# Editing a helical minibinder against a UxaA family hydrolase

The starting design was a 63-residue minibinder that rested its first and third helices against a UxaA family hydrolase from Microbacterium sp.

Target sequence: MPTHTREDAIELARAGLILLDPTDNCYVVTRDVNAGSVVDVGGDPWTVAVPLTPGHKIARRTIEPGEIVTKLAVPIGVATVPIARFEHIHLHNLTSQYIPTHERGDVPPESE

Starting design: PEYLNEEEMLVVMTAQLKYLLGKKGYSLEEAMEKINKAMAPYSANFSEEEMAKLWQIVLKVMH

All structures and outcomes described here were computed, not measured. Residues belong to the binder unless marked as the target's.

Along helix 1, Glu7, Glu8 and Val11 met a target helix bearing Ala9, Ile10, Ala13 and Arg14. Thr14 lay against target Ile18, and Lys18 reached target loop residues Leu20, Asp21 and Leu72. From helix 3, Ile57, Lys60 and Val61 covered target Leu20, Val28, Thr30 and Pro54, while Val61 and the terminal His63 made backbone hydrogen bonds to target Lys71.

## Asparagine 5 to serine, isoleucine 57 to threonine

Asn5, in the opening loop, had no lasting target contact, while Ile57 rested on target Thr30. The variant was superior by the score and became the current lead. Ser5 also lacked a steady partner, and Thr57 still met target Thr30. A smaller, more polar residue may suit that neighbour, but neither edit was tested alone.

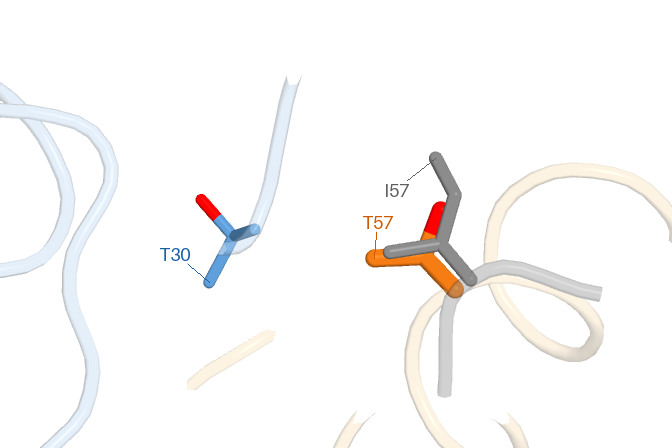
Isoleucine 57 to threonine beside target Thr30, with the old side chain gray, the new one orange and the target blue. The close-ups each come from a single predicted structure, whose polar contacts are dashed; the text counts only contacts that most of the models share.

## Valine 11 to tyrosine, lysine 60 to arginine, methionine 62 to lysine

In the current lead, Val11 touched target Ala9, Lys60 target Pro54, and Met62, on helix 3, target Leu72. By the score, this variant was far inferior. The binder sat differently, with Tyr11 against target Pro54 and hydrogen-bonded to its backbone, while Arg60 and Lys62 found no stable partners. The bulky ring may not have fitted valine's place, though the other edits could share the blame.

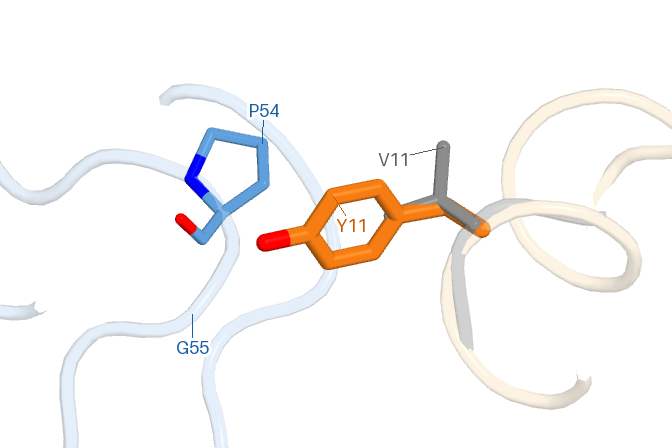
Valine 11 to tyrosine, with target Pro54 and Gly55.

## Lysine 18 to glutamine

Lys18 hydrogen-bonded to the backbone of target Leu20, formed a salt bridge with target Asp21 and leaned on target Leu72. Glutamine proved far inferior by the score. It kept only the contact with target Leu72, and both Thr14 and Met62 lost their packing. A shorter, neutral amide probably could not replace a charged group serving two polar partners at once.

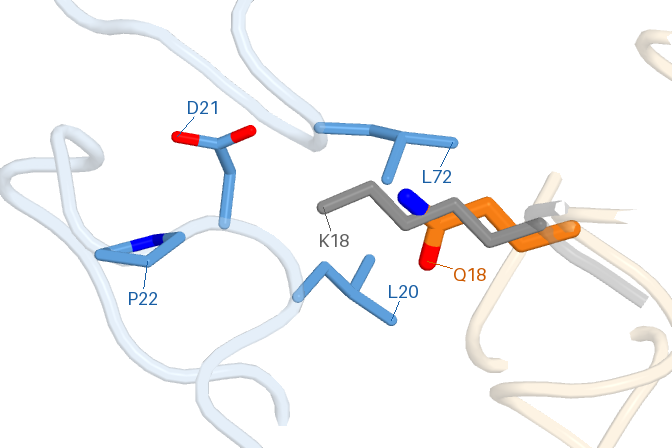
Lysine 18 to glutamine among target Leu20, Asp21, Pro22 and Leu72.

## Lysine 18 to alanine, threonine 57 to alanine, valine 61 to isoleucine

Lys18 held the target loop, Thr57 touched target Thr30, and Val61 nestled against target Leu20, Val28 and Thr30. The score placed this combination far below the current lead. It could not be positioned reliably on the target. Losing the lysine's polar bonds may have been enough, so the other edits could not be judged.

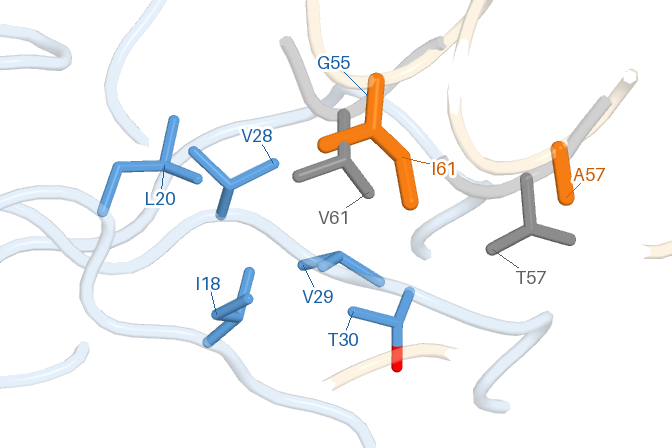
Valine 61 to isoleucine and threonine 57 to alanine, near target Ile18, Leu20, Val28 and Thr30.

## Leucine 10 to phenylalanine, valine 11 to alanine, lysine 18 to glycine

On helix 1, Leu10 grazed target Ile18 and Thr30, Val11 met target Ala9, and Lys18 paired with target Asp21. The result was far inferior by the score, and no dependable binding arrangement emerged. Glycine removed the salt-bridging group and tends to destabilize helices, a plausible cause among three simultaneous changes.

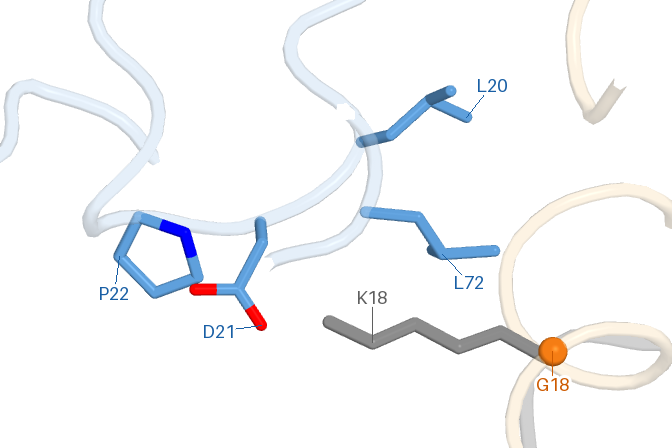
Lysine 18 to glycine, with target Leu20, Asp21, Pro22 and Leu72.

## Leucine 4 to phenylalanine, glutamate 33 to lysine, phenylalanine 46 to isoleucine

Leu4 and Phe46 lay in loops and Glu33 in helix 2, none consistently touching the target. Superior by the score, this variant became the current lead. Phe4 brushed target Arg6, while Lys33 and Ile46 made no lasting contact. Elsewhere, Leu10 settled onto target Thr30 and Val61 onto target Ile18, as Met62 eased off target Leu72. The gain may reflect subtly better seating, which could not be credited to any one edit.

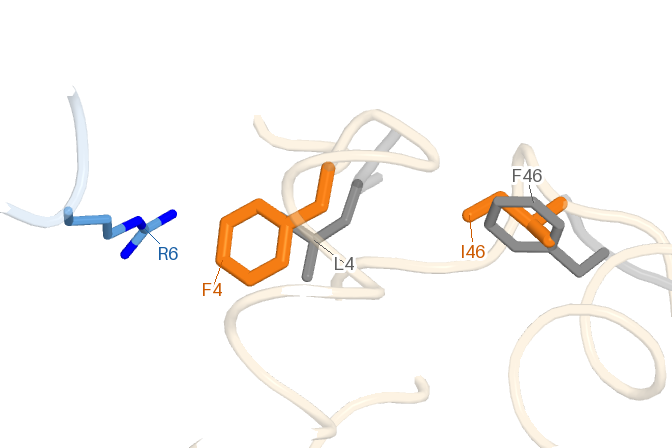
Leucine 4 to phenylalanine and phenylalanine 46 to isoleucine, with target Arg6.

## Glutamate 7 to aspartate, leucine 10 to isoleucine

Glu7 lay across target Ala13 and Arg14, and Leu10 against target Thr30. The pair of edits was far inferior by the score. The binder shifted, neither new residue held a contact, and Val11, Val61 and His63 each lost an interaction. Aspartate's shorter reach and isoleucine's branching near the backbone may both have disturbed the fit of helix 1.

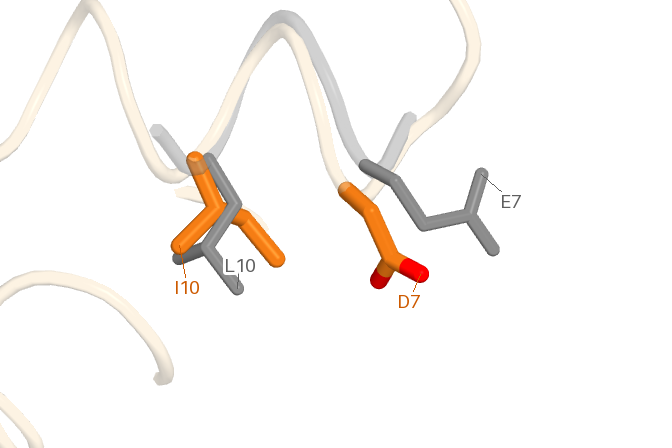
Glutamate 7 to aspartate and leucine 10 to isoleucine, with no target residue near enough to draw.

## Glutamate 8 to aspartate

Glu8 rested on target Ile10. Shortening it by one methylene made the design far inferior by the score, with its placement on the target uncertain. Since the charge was unchanged, reduced reach or aspartate's weaker helix preference was the likely cause.

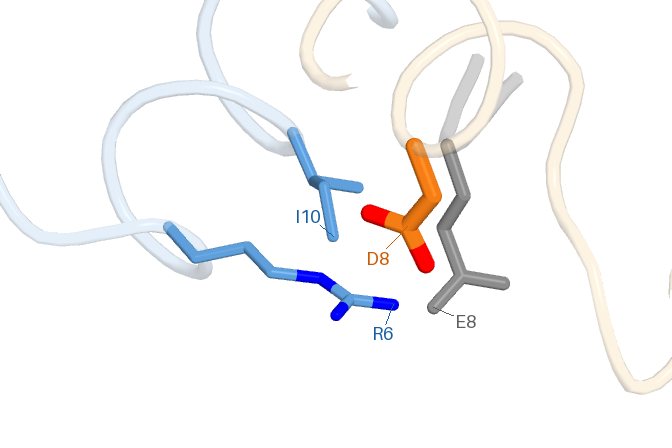
Glutamate 8 to aspartate beside target Arg6 and Ile10.

## Leucine 10 to aspartate, lysine 60 to glutamine, histidine 63 to tyrosine

Leu10 touched target Thr30, Lys60 touched target Pro54, and the His63 backbone bonded to target Lys71. This variant was inferior by a wide margin on the score and had no trustworthy placement. Putting a charge where leucine had packed was possibly costly, but that effect was not isolated.

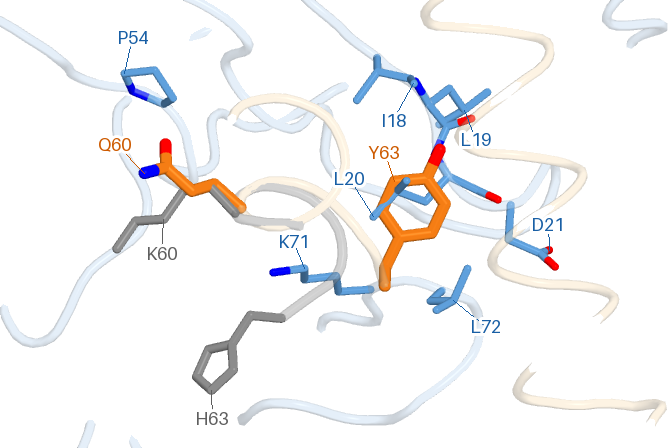
Lysine 60 to glutamine and histidine 63 to tyrosine, with target residues including Pro54, Lys71 and Leu72.

## Histidine 63 to serine

His63, at the chain's end, hydrogen-bonded to target Lys71. Serine was about level by the score, and the current lead kept histidine. The bond survived, presumably because it came from the binder's backbone and needed no particular side chain.

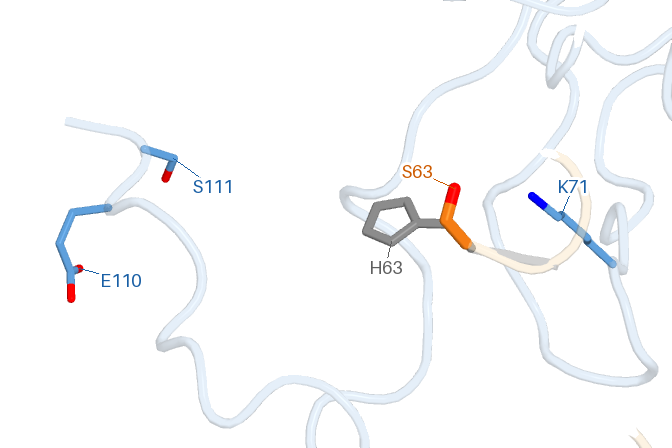
Histidine 63 to serine, with target Lys71, Glu110 and Ser111.

## Phenylalanine 4 to leucine, threonine 57 to isoleucine

Phe4 lightly touched target Arg6, and Thr57 sat on target Thr30. Restoring both starting residues gave a far inferior design by the score. Ile57 still met target Thr30, but Leu4 had no steady partner, Leu10 left target Thr30, and Val61 left target Ile18. Those two packing contacts had arrived with Phe4, suggesting that it helped seat the binder, although position 57 may also have mattered.

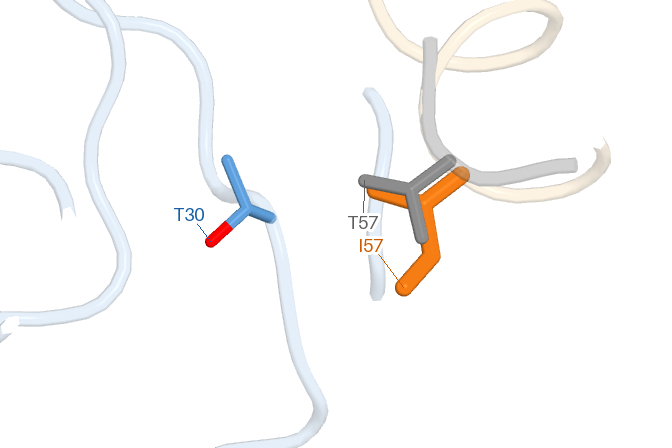
Threonine 57 to isoleucine beside target Thr30.

## Glutamate 7 to alanine, glutamate 8 to isoleucine

These glutamates together covered target Ile10, Ala13 and Arg14. By the score, their replacement was far inferior. Ala7 reached only target Ala13, Ile8 held no contact, Leu10 slipped off target Thr30, and Val11 lost target Ile10. Long, flexible side chains seemed to fit this helix better than short or branched ones.

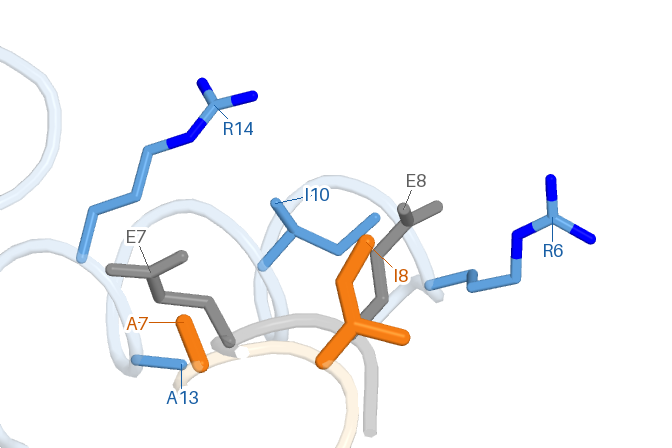
Glutamate 7 to alanine and glutamate 8 to isoleucine, with target Arg6, Ile10, Ala13 and Arg14.

## Phenylalanine 4 to tryptophan, glutamate 8 to leucine, leucine 10 to methionine

Phe4 skimmed target Arg6, Glu8 met target Ile10, and Leu10 met target Thr30. The variant came out far inferior by the score. Leu8 and Met10 preserved their predecessors' packing, but Trp4 had no stable contact and Val11 lost target Ile10. Removing a negative charge near target Arg6 may have hurt, though the contacts only partly explained the drop.

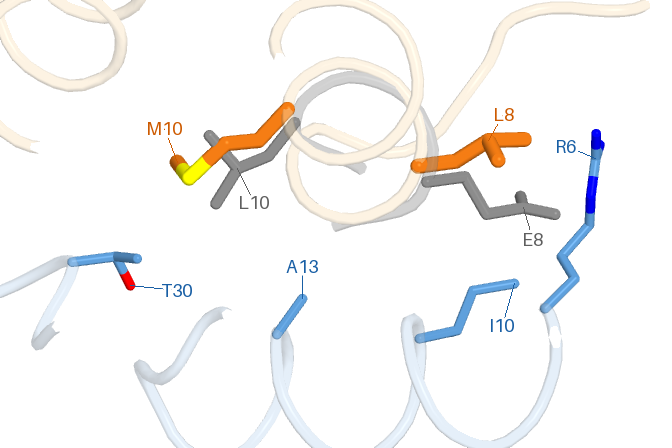
Leucine 10 to methionine and glutamate 8 to leucine, with target Arg6, Ile10, Ala13 and Thr30.

## Tyrosine 3 to proline

Tyr3, in the opening loop, had no regular partner on the target. Proline was superior by the score and entered the current lead. It had no partner either, so contacts did not explain the gain. Its ring restricts backbone motion and may have steadied the loop beside Phe4.

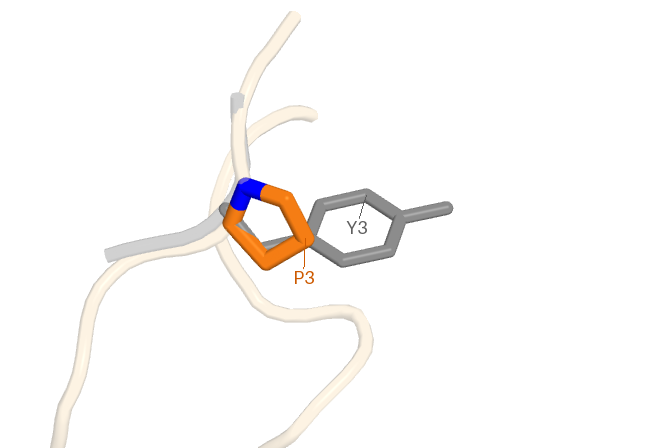
Tyrosine 3 to proline, with no target residue near enough to draw.

## Lysine 24 to glutamate

Lys24 occupied the loop after helix 1, without a lasting target contact. The score was essentially unchanged, and the edit was not kept. Glu24 likewise had no partner, which probably explained why reversing the charge mattered little.

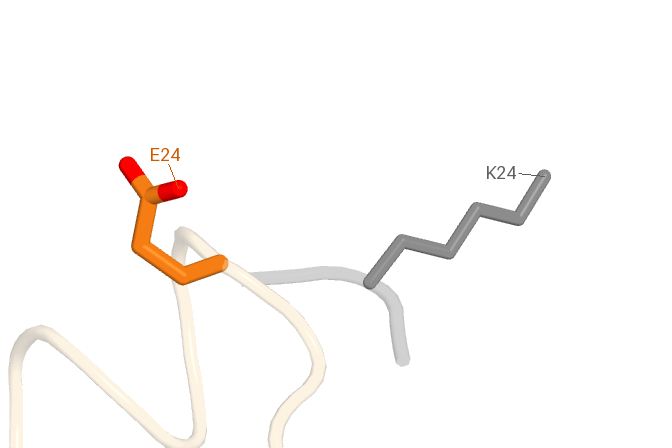
Lysine 24 to glutamate, with no target residue close enough to show.

## Glutamate 7 to aspartate, glutamate 8 to aspartate, methionine 62 to phenylalanine

The glutamates lay on target Ile10, Ala13 and Arg14, while Met62 only grazed target Leu20, Lys71 and Leu72. This variant was far inferior by the score. Both aspartates kept some packing and gained salt bridges, Asp7 with target Arg31 and Asp8 with target Arg6. Phe62 pressed on target Leu20 and Leu72, while Val61 traded target Ile18 and Thr30 for target Leu20. The new interactions apparently did not offset the shorter side chains or the altered fit of Val61.

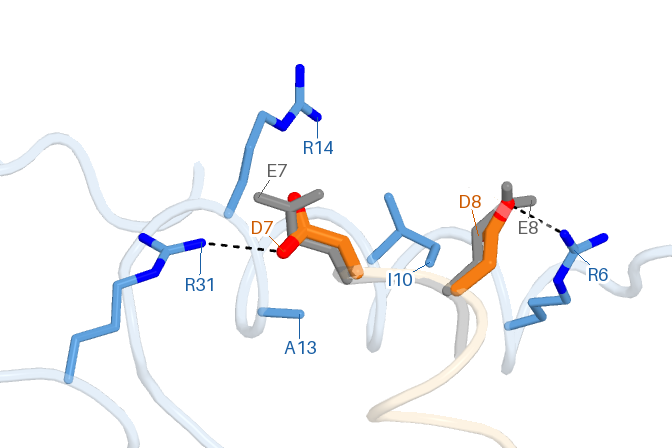
Glutamates 7 and 8 to aspartate, with target Arg6, Ile10, Ala13, Arg14 and Arg31.

## The final design and the target's preferences

The best design overall was the lead that acquired Pro3, also carrying Phe4, Ser5, Lys33, Ile46 and Thr57. It was far superior to the start by the score, with a confidently predicted interface in which Phe4 rested against target Arg6.

Final design: PEPFSEEEMLVVMTAQLKYLLGKKGYSLEEAMKKINKAMAPYSANISEEEMAKLWQTVLKVMH

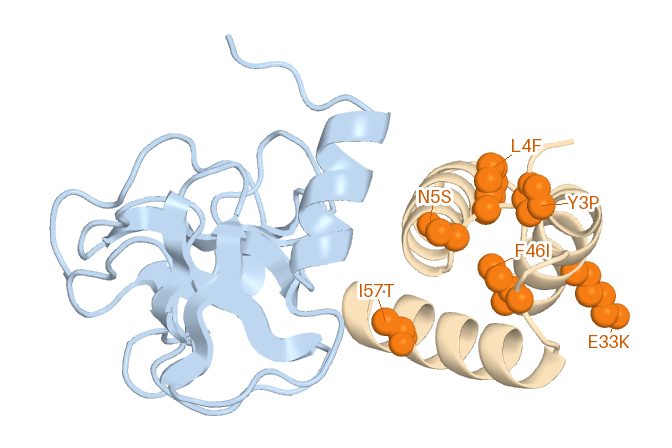
The final complex, with the target pale blue, the binder pale orange and side chains that differ from the start as orange spheres.

The predictions favored a long, positive lysine at position 18 for target Asp21 and the neighbouring backbone, and glutamates at 7 and 8 along the target helix. Single edits supported Lys18 and Glu8 most directly. Between them, the favored design used Leu10, Val11 and Thr14 to cover target Thr30, Ala9, Ile10 and Ile18. On helix 3, it placed compact Val61 against target Ile18, Val28 and Thr30, with small, polar Thr57 on target Thr30 and Lys60 on target Pro54.

In the opening loop, the predictions favored proline at 3 and, less certainly, phenylalanine at 4, while positions 24 and 63 tolerated the replacements tried. They argued against replacing Lys18, against shortening the glutamates or making them hydrophobic, and, from combined edits only, against reshaping positions 10 and 11.